# Fitting a nanobody to a plant PH domain

The surface this nanobody covers is built from the helices at either end of a PH domain-containing protein from rosids, together with a short stretch of strand and loop. It offers a hydrophobic patch bordered by polar side chains.

The target sequence: MSMSNALDFVSKGGELLKRTRKGALHWKQVSFNVNSNFQVVAKLKSKHVAGTFTKKKKCVVTGVHHDIPVWNGREKEDGGEKAYFGIITTDRVVEFECQSKGDMQMWTEGIQQMLNYCSNMI

The starting nanobody: DVQLVESGGGLVQPGGSLRLSCAASGRTLDDDFVGWFRQAPGKAREFVVAILGSLTMGDAVSLEGRFTISRDNAKNTVYLQINSLRPEDTAVYYCASVDASGGPRLRNENSYDYWGQGTLVTVSS

Predicted complex (target, then binder):
Amino acid sequence: MSMSNALDFVSKGGELLKRTRKGALHWKQVSFNVNSNFQVVAKLKSKHVAGTFTKKKKCVVTGVHHDIPVWNGREKEDGGEKAYFGIITTDRVVEFECQSKGDMQMWTEGIQQMLNYCSNMI
Amino acid sequence: DVQLVESGGGLVQPGGSLRLSCAASGRTLDDDFVGWFRQAPGKAREFVVAILGSLTMGDAVSLEGRFTISRDNAKNTVYLQINSLRPEDTAVYYCASVDASGGPRLRNENSYDYWGQGTLVTVSS
Repeated sequence: MSMSNALDFVSKGGELLKRTRKGALHWKQVSFNVNSNFQVVAKLKSKHVAGTFTKKKKCVVTGVHHDIPVWNGREKEDGGEKAYFGIITTDRVVEFECQSKGDMQMWTEGIQQMLNYCSNMI
Repeated sequence: DVQLVESGGGLVQPGGSLRLSCAASGRTLDDDFVGWFRQAPGKAREFVVAILGSLTMGDAVSLEGRFTISRDNAKNTVYLQINSLRPEDTAVYYCASVDASGGPRLRNENSYDYWGQGTLVTVSS
């Protein structure tokens, strides 16, 4: 896998299913980039029904977890192909469901590369 | 042989703009960090900004809208757009590249394997 492949993937971003603290599931458009203070920042945009505004949220990412177990109630949704990862933020770990292990690996590798490059700037 | 060649420098008035180019031959820049450094007269060479794919990394000054880095992979070329030029921007500007896979320390000039000869930017006072 090219070094820039995963970076471009997470910078362009895509749709991820996010789980809230109460277990609710929300589709988010998610992308990652580095700010001028050399911090990895996740940008999350809510998808809304017609007539509502898309809200943007940014959070600083300090780490990534790629071994999140399958969410309760989703064990057999699509033949076990789904995979999960989390991002460590200042508030909490935010968990996402990906459509495949390959997709999850692209997300986690791209985010981890950004984190590594940022740490080498400090 | 790998070559990086900078161009686009010149004499400009304060508030002016320049677009610097860094054209590479003998190696594709696709998986390299390509960085810009500058060296003012009598000073050490200092890091400005670097790019890998769509990722840019630079100091707060370079990211505050005066310096914009971009790349054109079809031309194997990286650009540095400098707007609102100030006399303190007067320097020789160098591009440099390094394979990104080793996790290079981008601010450290010794991390870069390939260097151009530089292009002079002079901002009149």

Numbering runs sequentially along each chain, without an antibody scheme. All structures and outcomes here come from computation, not experiment. Each trial mutates the nanobody and is compared with the baseline, the best design so far.

## Trial 1

The predicted outcome of Phe33 to Ile, Gly58 to Phe and Arg107 to Asn is a large loss of binding. In the baseline, Phe33 in CDR1 lies against the target's Tyr117, Gly58 in CDR2 grazes its Ser36 and Phe38, and Arg107 in CDR3 rests on its Phe38 and Met121. The variant has no reliable pose, so we cannot see which change matters.

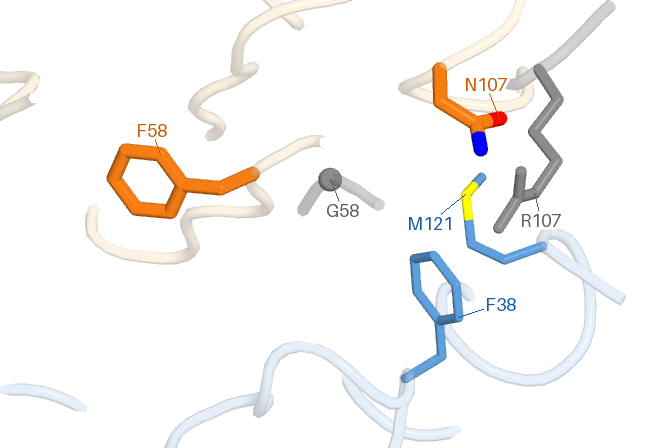
Arg107 to Asn and Gly58 to Phe near target Phe38 and Met121, with old side chains gray, new ones orange and target residues blue. Dashes in these pictures mark polar contacts in a single prediction; the text follows the consensus of the predictions, so the two can differ.

## Trial 2

Binding after Leu52 to Arg and Arg107 to Tyr is predicted to be much weaker. Leu52, in CDR2, sits against the target's Leu7 and Tyr117, where a charge is probably unwelcome. Tyrosine may also miss Arg107's hydrogen bond to the target's Met121 backbone. The new pose is too uncertain to check either idea.

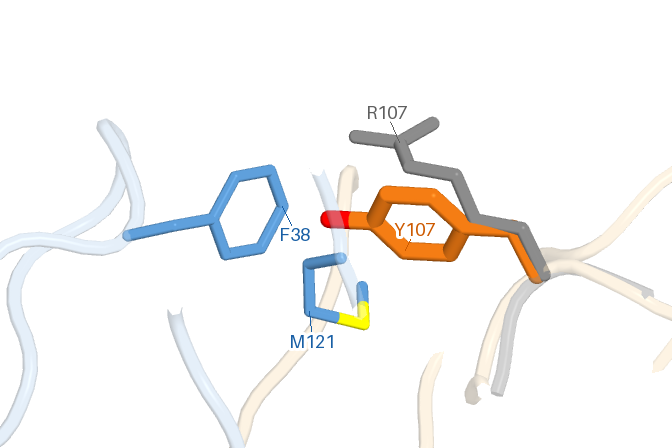
Arg107 to Tyr, overlaid on the baseline pose, with target Phe38 and Met121.

## Trial 3

Here's my read on Asp30 to Arg and Phe33 to Trp: probably a large loss in predicted affinity. Asp30, in CDR1, only brushes the target's Ser4, while Phe33 meets its Tyr117. Both side chains grow, but with no dependable pose the contacts offer no explanation.

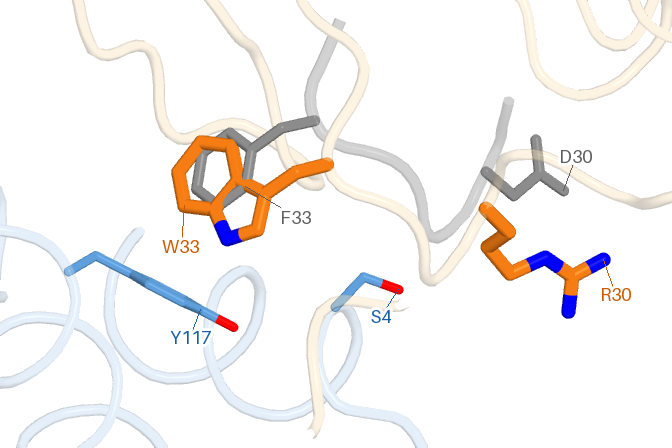
Phe33 to Trp and Asp30 to Arg, with target Ser4 and Tyr117.

## Trial 4

The computed outcome of Asp31 to Leu, Ser54 to Phe and Gly103 to Lys is a steep loss of binding. These positions, spread across CDR1, CDR2 and CDR3, hydrogen-bond to the target's Ser2, Asp8 and Asn120, respectively. The variant cannot be placed with confidence; plausibly, leucine and phenylalanine leave polar partners unsatisfied.

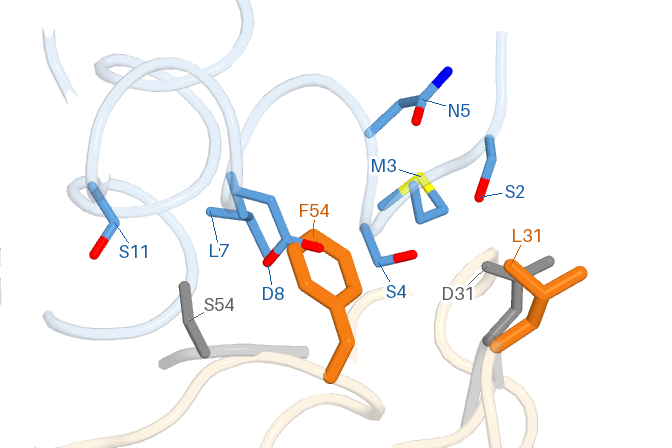
Ser54 to Phe and Asp31 to Leu, overlaid on the baseline pose, near target Ser2 and Asp8.

## Trial 5

Binding after Ser101 to Arg and Gly103 to Asn, both in CDR3, is predicted to be stronger. Arg101 touches the target's Met3, as serine did. Asn103 keeps glycine's backbone hydrogen bond to the target's Asn120, adds a side-chain bond to it, and settles against Asn116 and Tyr117. The nanobody's Met57 also gains contact with target Val34.

An amide suits this polar edge because it can both donate and accept hydrogen bonds, though we cannot divide the credit between the mutations. Both enter the baseline.

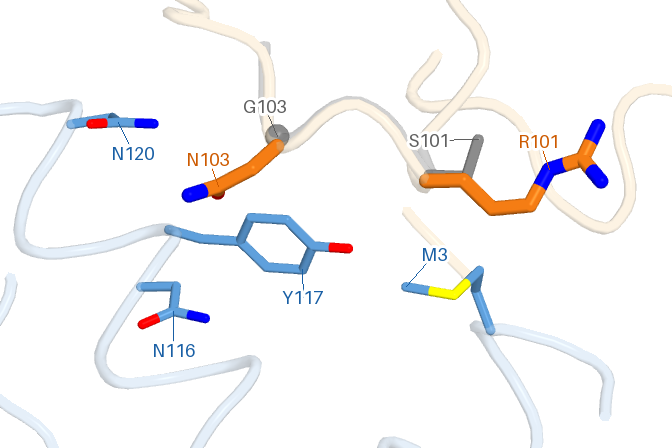
Gly103 to Asn and Ser101 to Arg, with target Met3, Asn116, Tyr117 and Asn120.

## Trial 6

My read on Asp30 to Ser and Leu55 to Thr: probably a large drop in predicted affinity. Asp30's backbone now bonds to the target's Ser4, and Leu55, in CDR2, nestles among its Leu7, Val34 and Tyr117. No clear pose emerges, but a short, polar threonine seems a poor filler for that hydrophobic space.

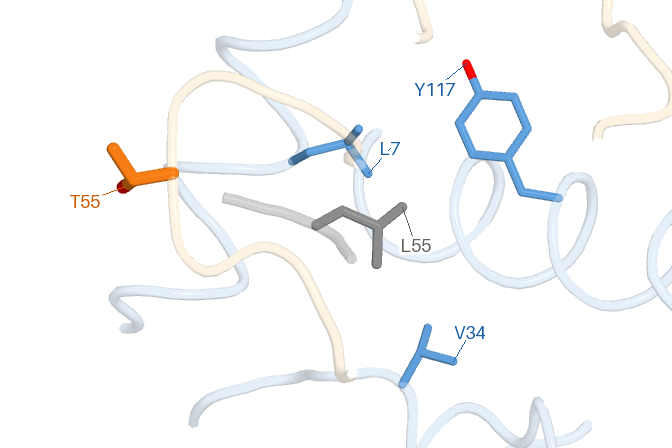
Leu55 to Thr, overlaid on the baseline pose, with target Leu7, Val34 and Tyr117.

## Trial 7

The predicted outcome of Asp30 to Thr, Leu52 to Val and Gly53 to Arg is no real change in binding. Where glycine in CDR2 hardly reached the target, Arg53 makes a salt bridge with its Asp8 and a hydrogen bond to its Ser4. But Val52 holds only target Leu7, giving up Tyr117. Thr30 has no lasting contact, and the nanobody's Asp31 lets go of target Ser2 and Met3. Gains and losses appear to cancel, and the baseline stays.

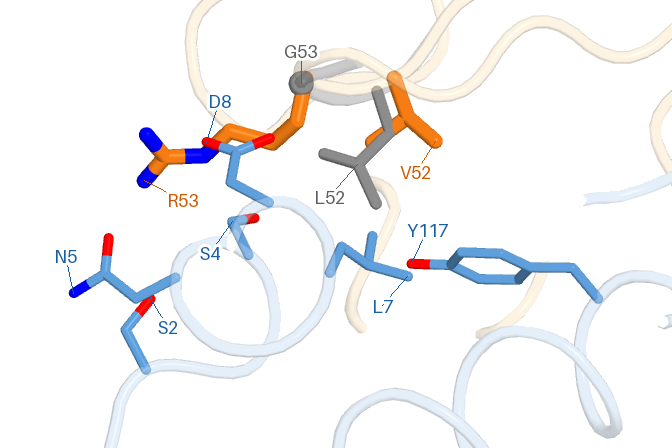
Gly53 to Arg and Leu52 to Val, with target Ser4, Leu7, Asp8 and Tyr117.

## Trial 8

Binding after Phe33 to Leu, Arg105 to His and Leu106 to Arg is expected to be far weaker. In CDR3, Arg105 leans on the target's Asn120 and Leu106 on its Met121. Putting a charge against methionine could be costly, as could removing the ring beside target Tyr117, but there is no trustworthy pose to inspect.

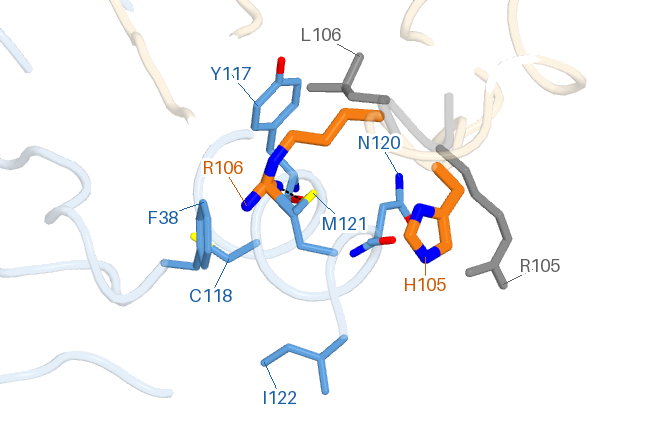
Leu106 to Arg and Arg105 to His near target Asn120 and Met121.

## Trial 9

Here's my read on Asp30 to Glu, Leu52 to Met and Gly53 to Ser: probably a loss in computed affinity. Ser53 gains a hydrogen bond to the target's Asp8. Met52, however, trades target Tyr117 for Met3 and Ser4, and Glu30 merely skims Ser4. The nanobody's Asp31 also loosens its hold on target Ser2 and Met3. The new bond apparently cannot pay for these losses.

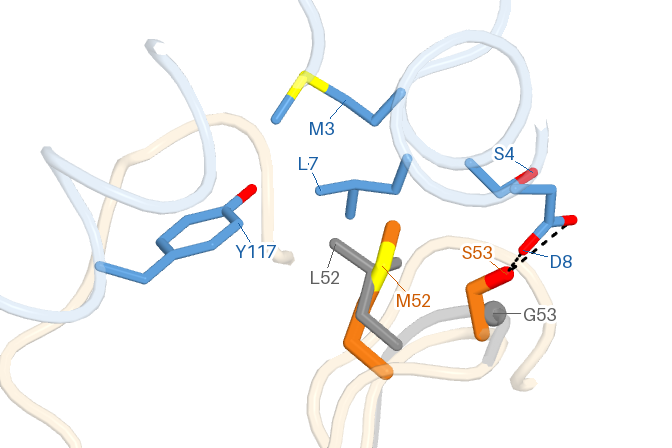
Leu52 to Met and Gly53 to Ser, with target Met3, Ser4, Leu7, Asp8 and Tyr117.

## Trial 10

The modelled outcome of Phe33 to Trp, Arg101 to Ser and Asn103 to Leu is a large loss of binding. Trp33 still meets the target's Tyr117, and Ser101 its Met3. Leu103 packs where asparagine did but cannot make the side-chain bond to target Asn120, and the nanobody's Asp31 loses contacts with target Ser2 and Met3. These polar losses may contribute, though no single mutation is isolated.

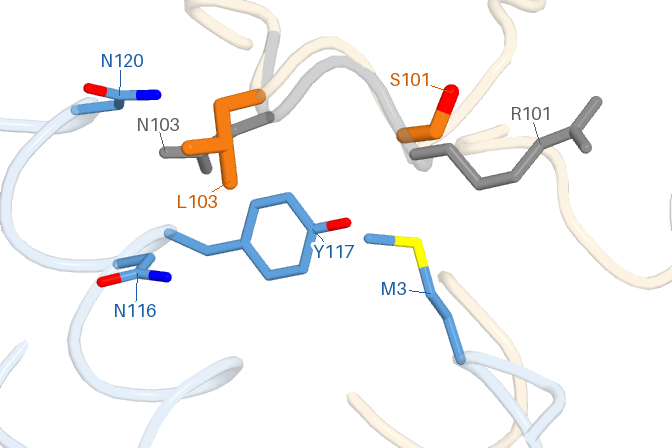
Asn103 to Leu and Arg101 to Ser, with target Met3, Asn116, Tyr117 and Asn120.

## Trial 11

Binding after Phe33 to Trp, Leu55 to Ile and Asn103 to Asp is predicted to be much weaker. Isoleucine branches closer to the backbone and may fit differently against the target's Leu7 and Val34. Aspartate lacks the amide donor that asparagine offers near target Asn120. With the pose unresolved, these remain guesses.

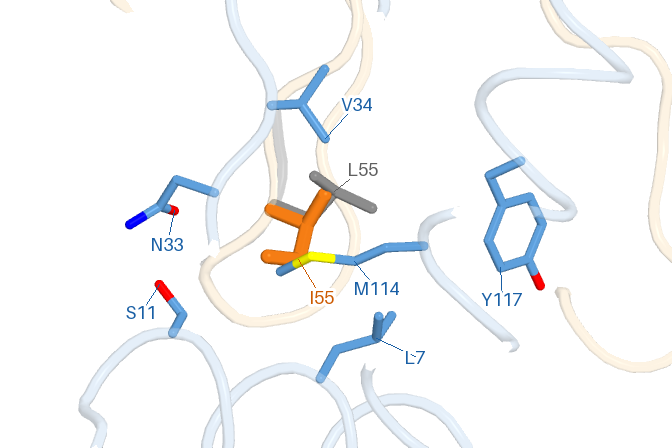
Leu55 to Ile near target Leu7, Val34 and Tyr117.

## Trial 12

My read on Asp30 to Tyr and Leu55 to Phe: probably a large loss in modelled affinity. Tyr30 still hydrogen-bonds to the target's Ser4. Phe55 keeps target Leu7 and Val34 but exchanges Tyr117 for Met114. The nanobody's Leu52 also leaves Tyr117 for Met3 and Ser4, and its Asp31 loses contacts. I suspect the added bulk disturbs the packing around that target tyrosine.

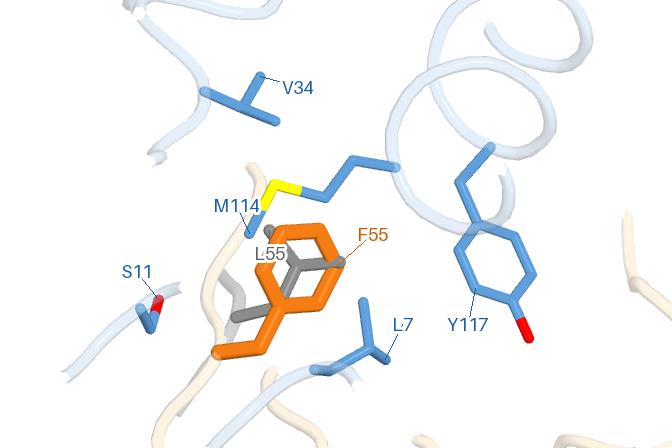
Leu55 to Phe, with target Leu7, Val34, Met114 and Tyr117.

## Trial 13

The predicted outcome of Asp31 to Arg and Met57 to Val is a sharp loss of binding. Asp31 bonds to the target's Ser2 and Met3 backbone, while Met57, in CDR2, spans its Val34, Tyr117, Cys118 and Met121. The variant finds no convincing placement. Valine is probably too short, and arginine cannot accept hydrogen bonds as aspartate does.

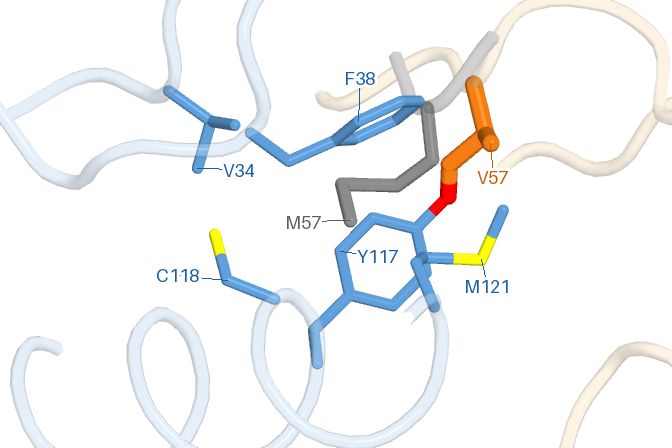
Met57 to Val, with target Val34, Tyr117, Cys118 and Met121.

## Trial 14

Binding after Ala100 to Ser, Arg101 to Phe and Arg105 to Tyr is computed to be far weaker. In CDR3, Ala100's backbone bonds to the target's Tyr117, and the arginines touch its Met3 and Asn120. Replacing flexible, charged side chains with rings might reshape the loop, but the pose is too doubtful to tell.

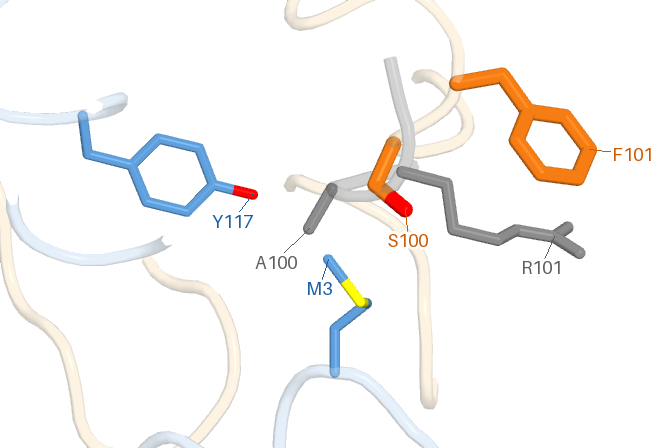
Ala100 to Ser and Arg101 to Phe, with target Met3 and Tyr117.

## Trial 15

Here's my read on Leu55 to Met and Leu106 to Glu: probably a large fall in predicted affinity. Both leucines cover hydrophobic target residues, including Leu7 and Met121, respectively. Methionine keeps that character, whereas glutamate brings a charge that is expensive to bury. Lacking a firm pose, we cannot separate their effects.

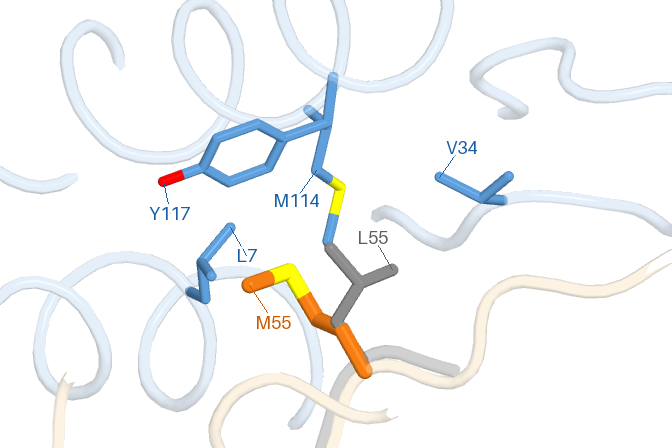
Leu55 to Met, overlaid on the baseline pose, with target Leu7, Val34 and Tyr117.

## Trial 16

The expected outcome of Ala100 to Leu and Arg105 to Pro is a large loss of binding. Leucine may crowd the backbone bond to the target's Tyr117, and proline restricts the loop while removing the long side chain beside target Asn120. The model settles on no credible arrangement.

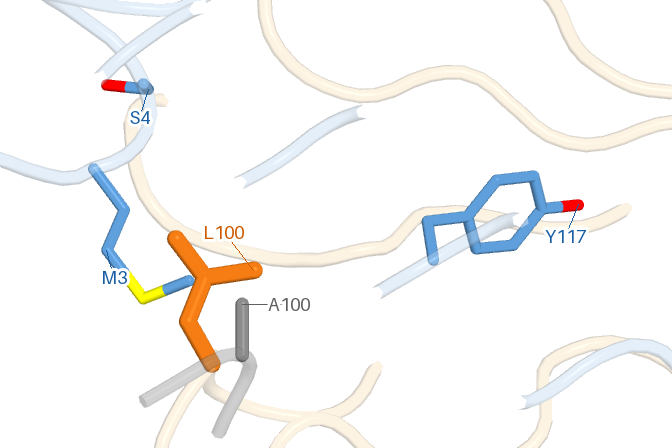
Ala100 to Leu, with target Met3, Ser4 and Tyr117.

## Trial 17

Binding after Asp30 to Lys, Phe33 to Trp and Gly58 to Ala is predicted to be stronger. Lys30 keeps the backbone bond to the target's Ser4 and adds hydrogen bonds to Ser2, Ser4 and Asn5, which suits a long, flexible donor. Trp33 stays on target Tyr117, and Ala58 just brushes Phe38. The nanobody's Met57 gains target Phe38, while its Leu55 loses Tyr117.

Trp33 also appears in three much poorer variants, so its effect may depend on its companions. All three mutations join the baseline.

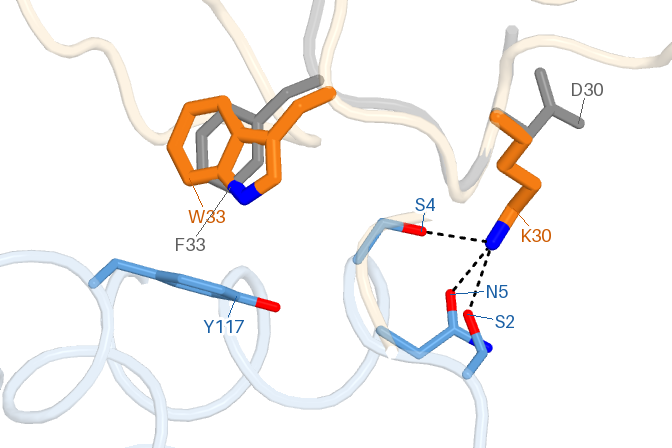
Asp30 to Lys and Phe33 to Trp, with target Ser2, Ser4, Asn5 and Tyr117.

## Trial 18

My read on Thr56 to Val, Glu109 to Pro and Tyr112 to Phe: probably no real difference in predicted affinity. Position 56 in CDR2 and the other two in CDR3 make no sustained contact with the target before or after, which likely explains the result. The baseline stays.

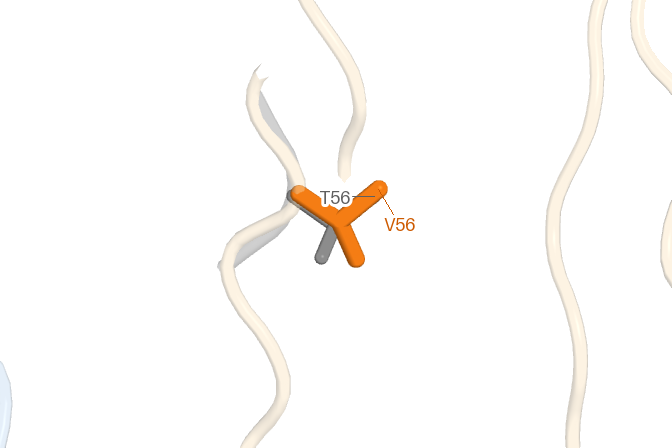
Thr56 to Val, with no target residue close enough to draw.

## What this target wants from a binder

The best design comes from trial 17 and carries Lys30, Trp33, Ala58, Arg101 and Asn103. Its predicted binding is far better than the starting design's, although its interface is modelled with only moderate confidence.

Its sequence: DVQLVESGGGLVQPGGSLRLSCAASGRTLKDDWVGWFRQAPGKAREFVVAILGSLTMADAVSLEGRFTISRDNAKNTVYLQINSLRPEDTAVYYCASVDARGNPRLRNENSYDYWGQGTLVTVSS

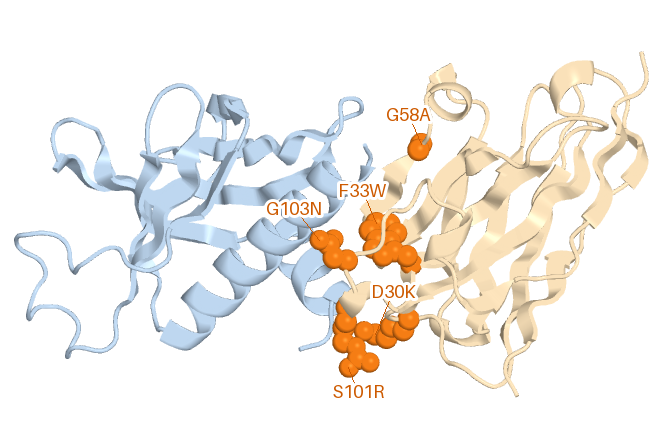
The final complex, with the target pale blue, the nanobody pale orange and side chains that differ from the start as orange spheres.

The predictions favor a closely fitted hydrophobic center. On the nanobody, that means an aromatic ring at 33 against target Tyr117, leucines at 52 and 55 over target Leu7, and a long Met57 reaching from target Val34 to Met121. Leu106 and Arg107 also cover that Met121.

Around the rim they favor hydrogen-bonding side chains: Lys30 and Asp31 for the target's N-terminal residues, Ser54 for its Asp8, and Asn103 for its Asn120. A small Ala100 bonds through its backbone to target Tyr117, and Arg101 and Arg105 lie along target Met3 and Asn120.

They argue against charging or reshaping the central hydrophobic residues, and against replacing the rim's hydrogen-bonding groups with greasy ones. Every variant that replaces Leu55 is predicted to bind far worse. Because mutations always arrive in groups, these preferences remain inferences about individual positions.